Researcher: The site on membrane-associated Zn-dependent protease 1 from Chromobacterium sets greasy side chains and an exposed strand backbone beside a highly charged helix. How does a nanobody accommodate both?

The target sequence is: MAEAKPHLLFHMGVGANGQFAVKGTIQNQGDRPVDHGYVVVSMRDKGCRSIGDQLQTFGNVMPGQKLPFEVPVDGKLFSYRLSAFKAFDDMGYELPATDDTLKIIQAREKEDRAVCRKERGRTSE

The starting nanobody is: EVQLVESGGGLVQPGGSLRLSCAASGFTFSSYYMSWVRQAPGKGLEWIGRISTGGGTSYNPSLQSLVTISRDNSKNTLYLQMNSLRAEDTATYYCARNSGGSTMLVDYWGQGTTVTVSS

Co-folded model of the target and the binder:
Amino acid sequence: MAEAKPHLLFHMGVGANGQFAVKGTIQNQGDRPVDHGYVVVSMRDKGCRSIGDQLQTFGNVMPGQKLPFEVPVDGKLFSYRLSAFKAFDDMGYELPATDDTLKIIQAREKEDRAVCRKERGRTSE
Amino acid sequence: EVQLVESGGGLVQPGGSLRLSCAASGFTFSSYYMSWVRQAPGKGLEWIGRISTGGGTSYNPSLQSLVTISRDNSKNTLYLQMNSLRAEDTATYYCARNSGGSTMLVDYWGQGTTVTVSS
């Protein structure tokens, strides 16, 4: 069957020269184009409290293409979640999107939560 | 200032093994989670794995059987052992310090060391 298959392959936060961003890769594993989409990064402070969202659009992802994306973040990024990954066809219908990173995140979730609890006990600002 | 210097890269035959090292300075190494990432020519970044302050590891599932991360806090050194290398493992390998409260966020990384897997 001809279909677009948008996959989020990975993402991570990177800092350099005082600038932070979330970088990742999307792949279309189907045989029809992904026309456009967006990702949302939910930024968090040292205690993992939400401090805002940043939306970044992406364009066409042809069949088989691996498309790098970058979500710039103002200021220092302490923690984040990729809270949305949405993709659409050229008629504007939402495509079923697959997040291939869930296993990695689930494997790390216990330690990440423990760090947040420790920081909340140390930062009362 | 934070410095991370990777070494141990080079040419290796398919099926071979290689151990990369990362010398850390300018921060309290033992207090930080550390990660390895790589970038093949013309491709995006790929996370390999991370190691906690106490030595607990977590890996990219697609690489888990091929890699081992270790650290020696007394020497401020991070290690990556790679086995059964394939041509697709050709990449620049970066040592990175995890930032703050996220094991998926890095705030410093080195210049990298290049591994070429070729007959």

Modeller: We can compare each mutant with the baseline, meaning the best design so far. All structures and outcomes here come from computation, not measurement. Numbering runs sequentially along each chain, without an antibody scheme.

Researcher: What do Met104Phe and Leu105Gly do in the binder's CDR3 loop?

Modeller: Together they are predicted to be harmful. Met104 pairs backbones with target Gly13, while Leu105 rests against target Phe20, Leu77 and Phe78. The mutant has no reliable pose, and neither replacement can be blamed alone.

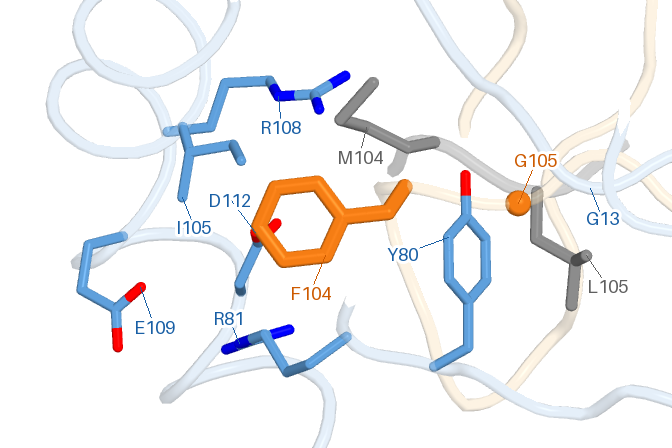
Met104Phe and Leu105Gly near target Gly13, Tyr80 and Arg108, with old side chains gray, new ones orange and target residues blue. Throughout, dashed lines are the polar contacts of just the one model drawn; the text counts only contacts that most of the models share.

Researcher: And Ser52Thr in CDR2 with Gly101Pro in CDR3?

Modeller: Computed binding goes down. Both original residues only graze the target, and the mutant cannot be placed confidently. Proline might constrain the loop, but the contacts offer no explanation.

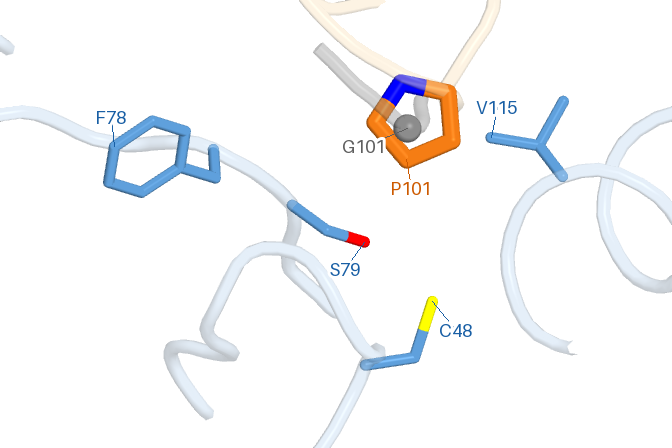
Gly101Pro near target Cys48, Phe78, Ser79 and Val115.

Researcher: What about Gly101Ala alone?

Modeller: Predicted binding is essentially unchanged, so the baseline stands. Like glycine, alanine only brushes target Phe78, Ser79 and Val115.

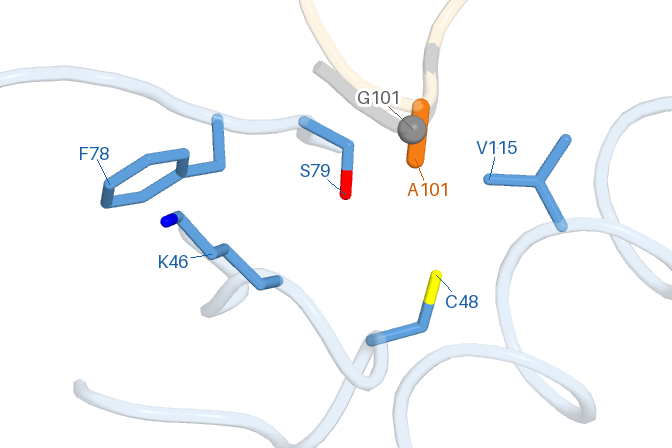
Gly101Ala near target Phe78, Ser79 and Val115.

Researcher: And Gly101Tyr?

Modeller: This mutant is predicted to bind better and becomes the baseline. Tyrosine lies against target Lys46 and Phe78, suggesting that its ring reaches surface that glycine and alanine cannot cover.

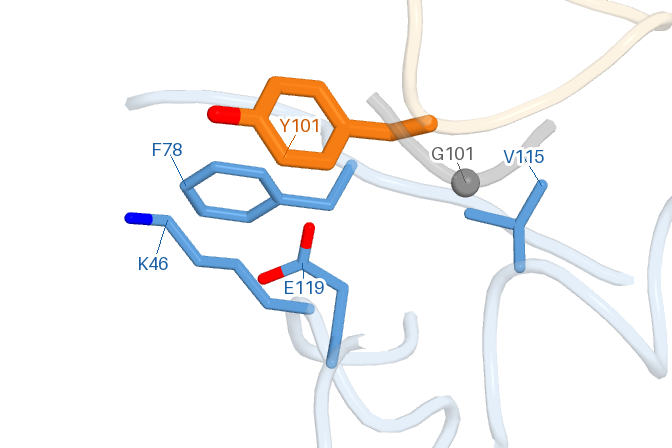
Gly101Tyr near target Lys46, Phe78 and Glu119.

Researcher: How do Ser102Met and Val106Ile fare in the same loop?

Modeller: The predicted effect is strongly negative, with no dependable pose. In the baseline, Ser102 touches target Ser79, while Val106 contacts target Met12 and Val14 and pairs backbones with Gly13 and Gly15. Either replacement could disturb that arrangement.

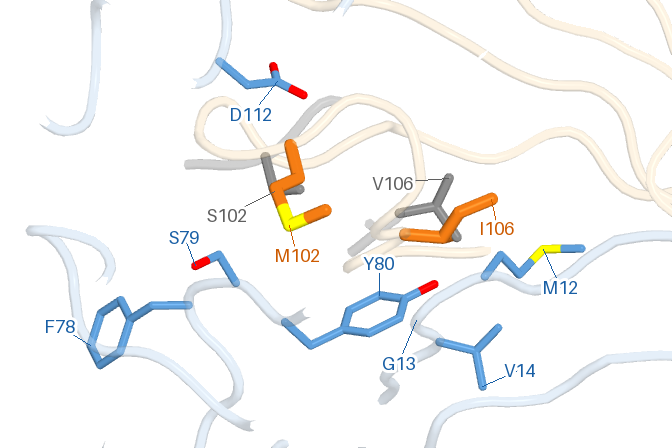
Ser102Met and Val106Ile near target Met12, Val14, Ser79 and Tyr80.

Researcher: What about Val106Leu by itself?

Modeller: It is predicted to be harmless, but offers no gain, so valine stays. Leucine loses contact with target Val14 while keeping Met12 and the backbone hydrogen bonds, which may matter more.

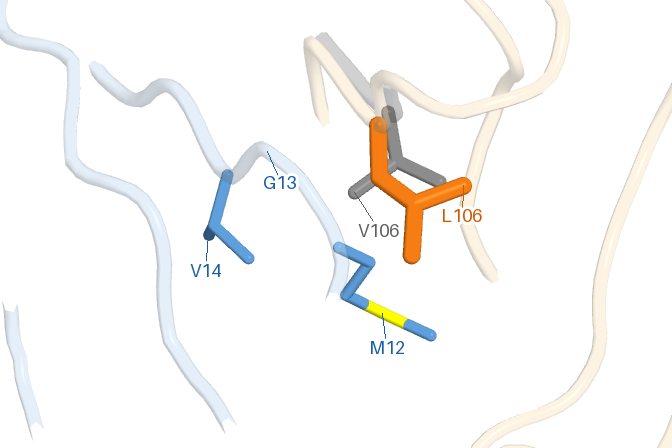
Val106Leu near target Met12, Gly13 and Val14.

Researcher: And Ser58Asp in CDR2 with Gly100Val in CDR3?

Modeller: Computed binding goes up, and both are kept. Serine hardly reaches target Ile104, whereas aspartate forms a salt bridge with target Arg108. Position 100 only skims target Val115 before and after. Charge pairing is the likelier cause, though this mutant does not isolate it.

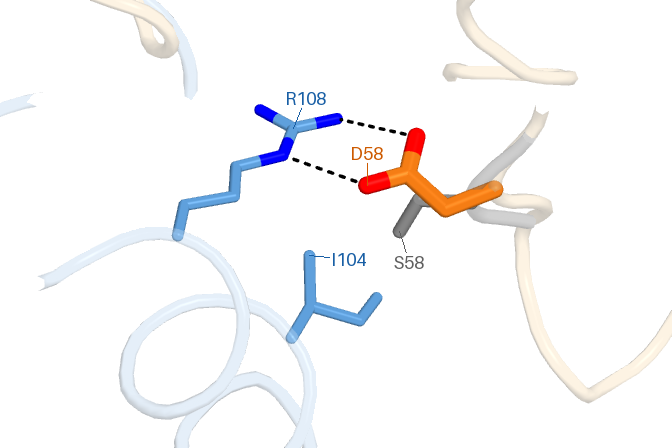
Ser58Asp near target Ile104 and Arg108.

Researcher: What happens with Tyr101Asn and Ser102Gly?

Modeller: Predicted binding is reduced. Tyrosine's contacts with target Lys46, Phe78 and Glu119 disappear, as does serine's with Ser79. The smaller residues only brush the helix, probably leaving this patch uncovered.

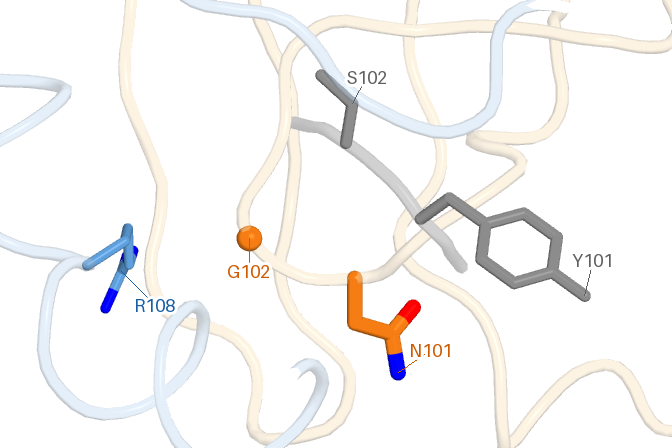
Tyr101Asn and Ser102Gly near target Arg108, with the old binder overlaid on the new pose.

Researcher: And Asp58Trp?

Modeller: It is predicted to bind worse. Tryptophan leans on target Ile104 and Ala107 but gives up the salt bridge to Arg108. Nonpolar contact apparently does not repay the lost charge pairing.

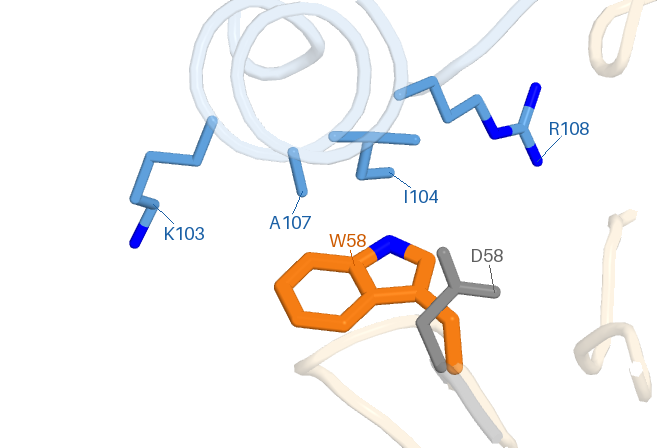
Asp58Trp near target Ile104, Ala107 and Arg108.

Researcher: What does Gly56Ser do in CDR2?

Modeller: It is predicted to be helpful and joins the baseline. Glycine has no stable contact, whereas serine hydrogen-bonds to target Arg108 through backbone and side chain. That may outweigh losses elsewhere, including the salt bridge from binder Arg50 to target Glu111.

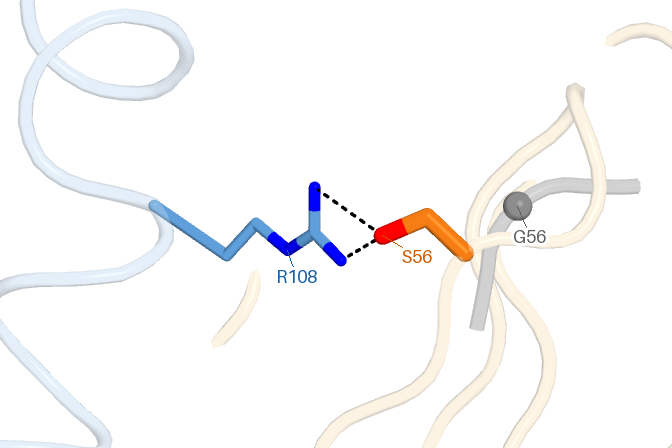
Gly56Ser near target Arg108.

Researcher: And Tyr33Gln in CDR1 with Ser102Met?

Modeller: Predicted binding is improved, and both carry forward. Glutamine gives up tyrosine's contact with target Arg108 and hydrogen bond to Glu111, while the longer methionine keeps target Ser79 and adds Tyr80. That reach may help, but the credit cannot be divided. It also points suspicion at Val106Ile in the earlier pairing, although the baseline differs.

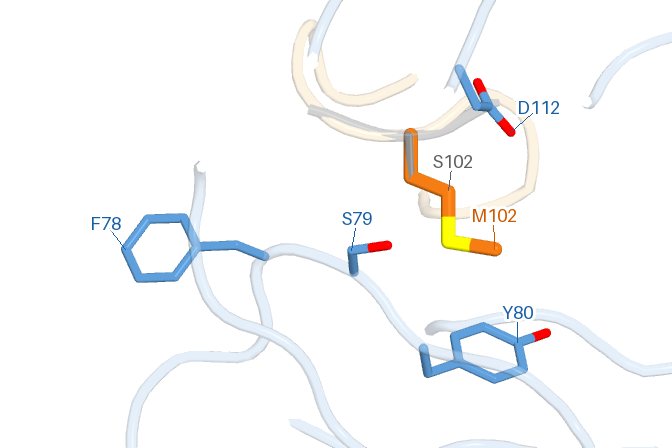
Ser102Met near target Phe78, Ser79 and Tyr80.

Researcher: How about Thr103Asp with Tyr108Phe, both in CDR3?

Modeller: Computed binding goes down sharply. Threonine hydrogen-bonds to target Asp112. Aspartate gains a salt bridge to target Arg108 but sits near Glu111 and Asp112, so repulsion plausibly dominates. Binder position 108 also loses a faint contact with target Gly15, and may share the blame.

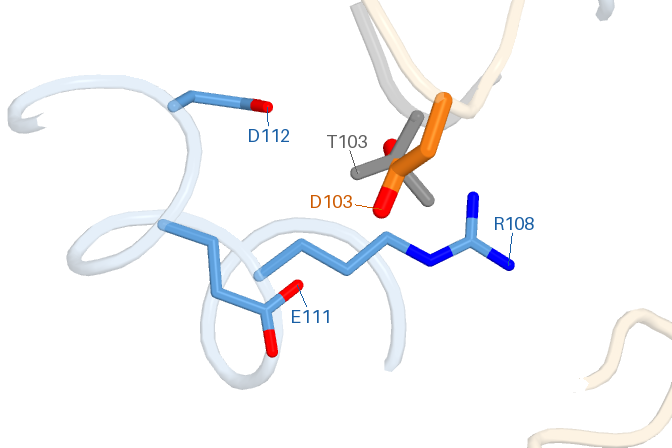
Thr103Asp near target Arg108, Glu111 and Asp112.

Researcher: And Met102Gly with Leu105Gly?

Modeller: This mutant is predicted to bind far worse. Methionine's packing against target Ser79 and Tyr80 vanishes, along with leucine's against Val14, Phe20, Leu77 and Phe78. The pose shifts, and binder Val106 loses its backbone bond to target Gly15, suggesting that these side chains help seat the loop.

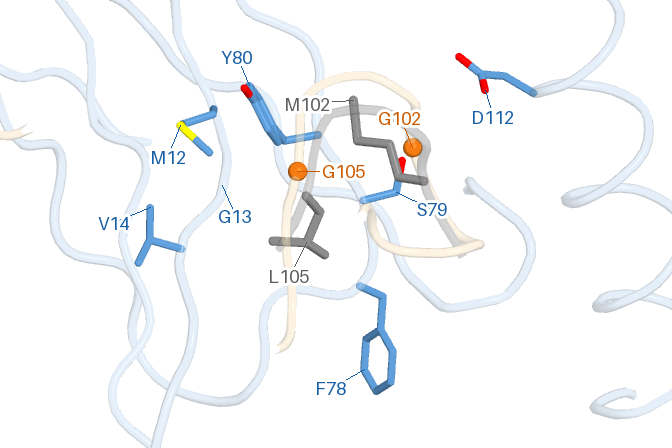
Met102Gly and Leu105Gly near target Val14, Phe78 and Tyr80.

Researcher: What about Leu105Asn alone?

Modeller: The predicted effect is negative. Asparagine, similar in size but polar, hydrogen-bonds to the backbone of target Gly13 and Phe78 while losing most of leucine's packing. This hydrophobic patch seems to prefer a nonpolar partner.

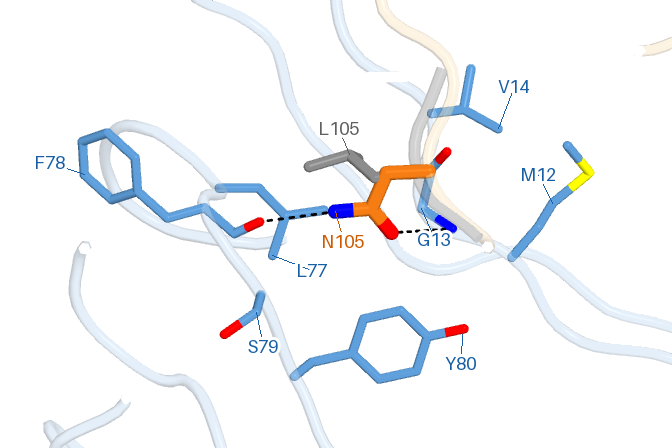
Leu105Asn near target Gly13, Leu77 and Phe78.

Researcher: And Asp58Gln?

Modeller: Predicted binding is greatly reduced. Neutral glutamine trades the salt bridge for hydrogen bonds to target Arg108 and the Ile104 backbone. Taken with tryptophan, this suggests that the negative charge matters, though the contacts do not explain the size of the drop.

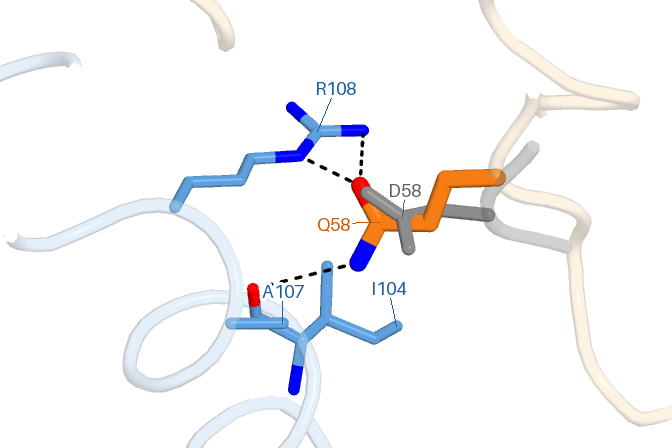
Asp58Gln near target Ile104, Ala107 and Arg108.

Researcher: What does Arg50Lys do in CDR2?

Modeller: It is predicted to be very harmful. Both residues put a positive charge near target Arg108. Binder Trp47 loses contact with target Met12, and binder Asp58 with target Ile104, but other contacts appear, so the cause is unclear.

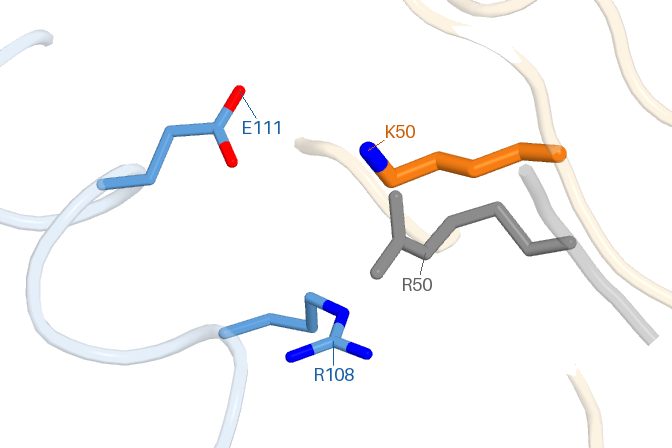
Arg50Lys near target Arg108 and Glu111.

Researcher: Which design comes out best overall?

Modeller: The one carrying Tyr33Gln, Gly56Ser, Ser58Asp, Gly100Val, Gly101Tyr and Ser102Met. It is predicted to bind far better than the start, with a confidently modelled interface.

Its sequence is: EVQLVESGGGLVQPGGSLRLSCAASGFTFSSYQMSWVRQAPGKGLEWIGRISTGGSTDYNPSLQSLVTISRDNSKNTLYLQMNSLRAEDTATYYCARNSVYMTMLVDYWGQGTTVTVSS

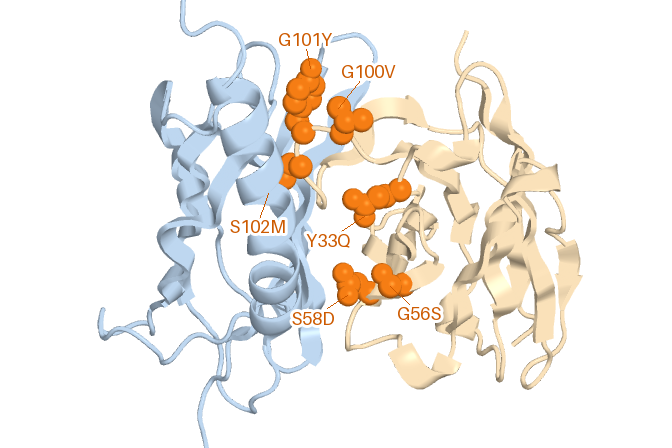
The whole final complex, with the target pale blue, the binder pale orange and side chains differing from the start as orange spheres.

Researcher: So what does this target want from a binder?

Modeller: The predictions favor a CDR3 that pairs its backbone with target Gly13 and Gly15 through Met104 and Val106, with leucine also tolerated at 106. Around that pairing, they favor a hydrophobic Leu105 against target Phe20, Leu77 and Phe78, an aromatic Tyr101 reaching target Lys46 and Phe78, and possibly a long nonpolar Met102. The binder's framework residues Val37, Trp47, Pro61 and Trp109 cover further nonpolar surface.

At the helix, they favor a negative Asp58 facing target Arg108 and a neutral, hydrogen-bonding Thr103 beside target Asp112. They also favor binder Ser56, although its hydrogen bonds are not among the final steady contacts, and Arg50, for reasons unresolved.

They argue against making position 105 polar, neutralizing 58 or putting lysine at 50. Less certainly, since the evidence comes from paired replacements, they discourage stripping side chains from CDR3 or placing an acid at 103, next to the target's own acids.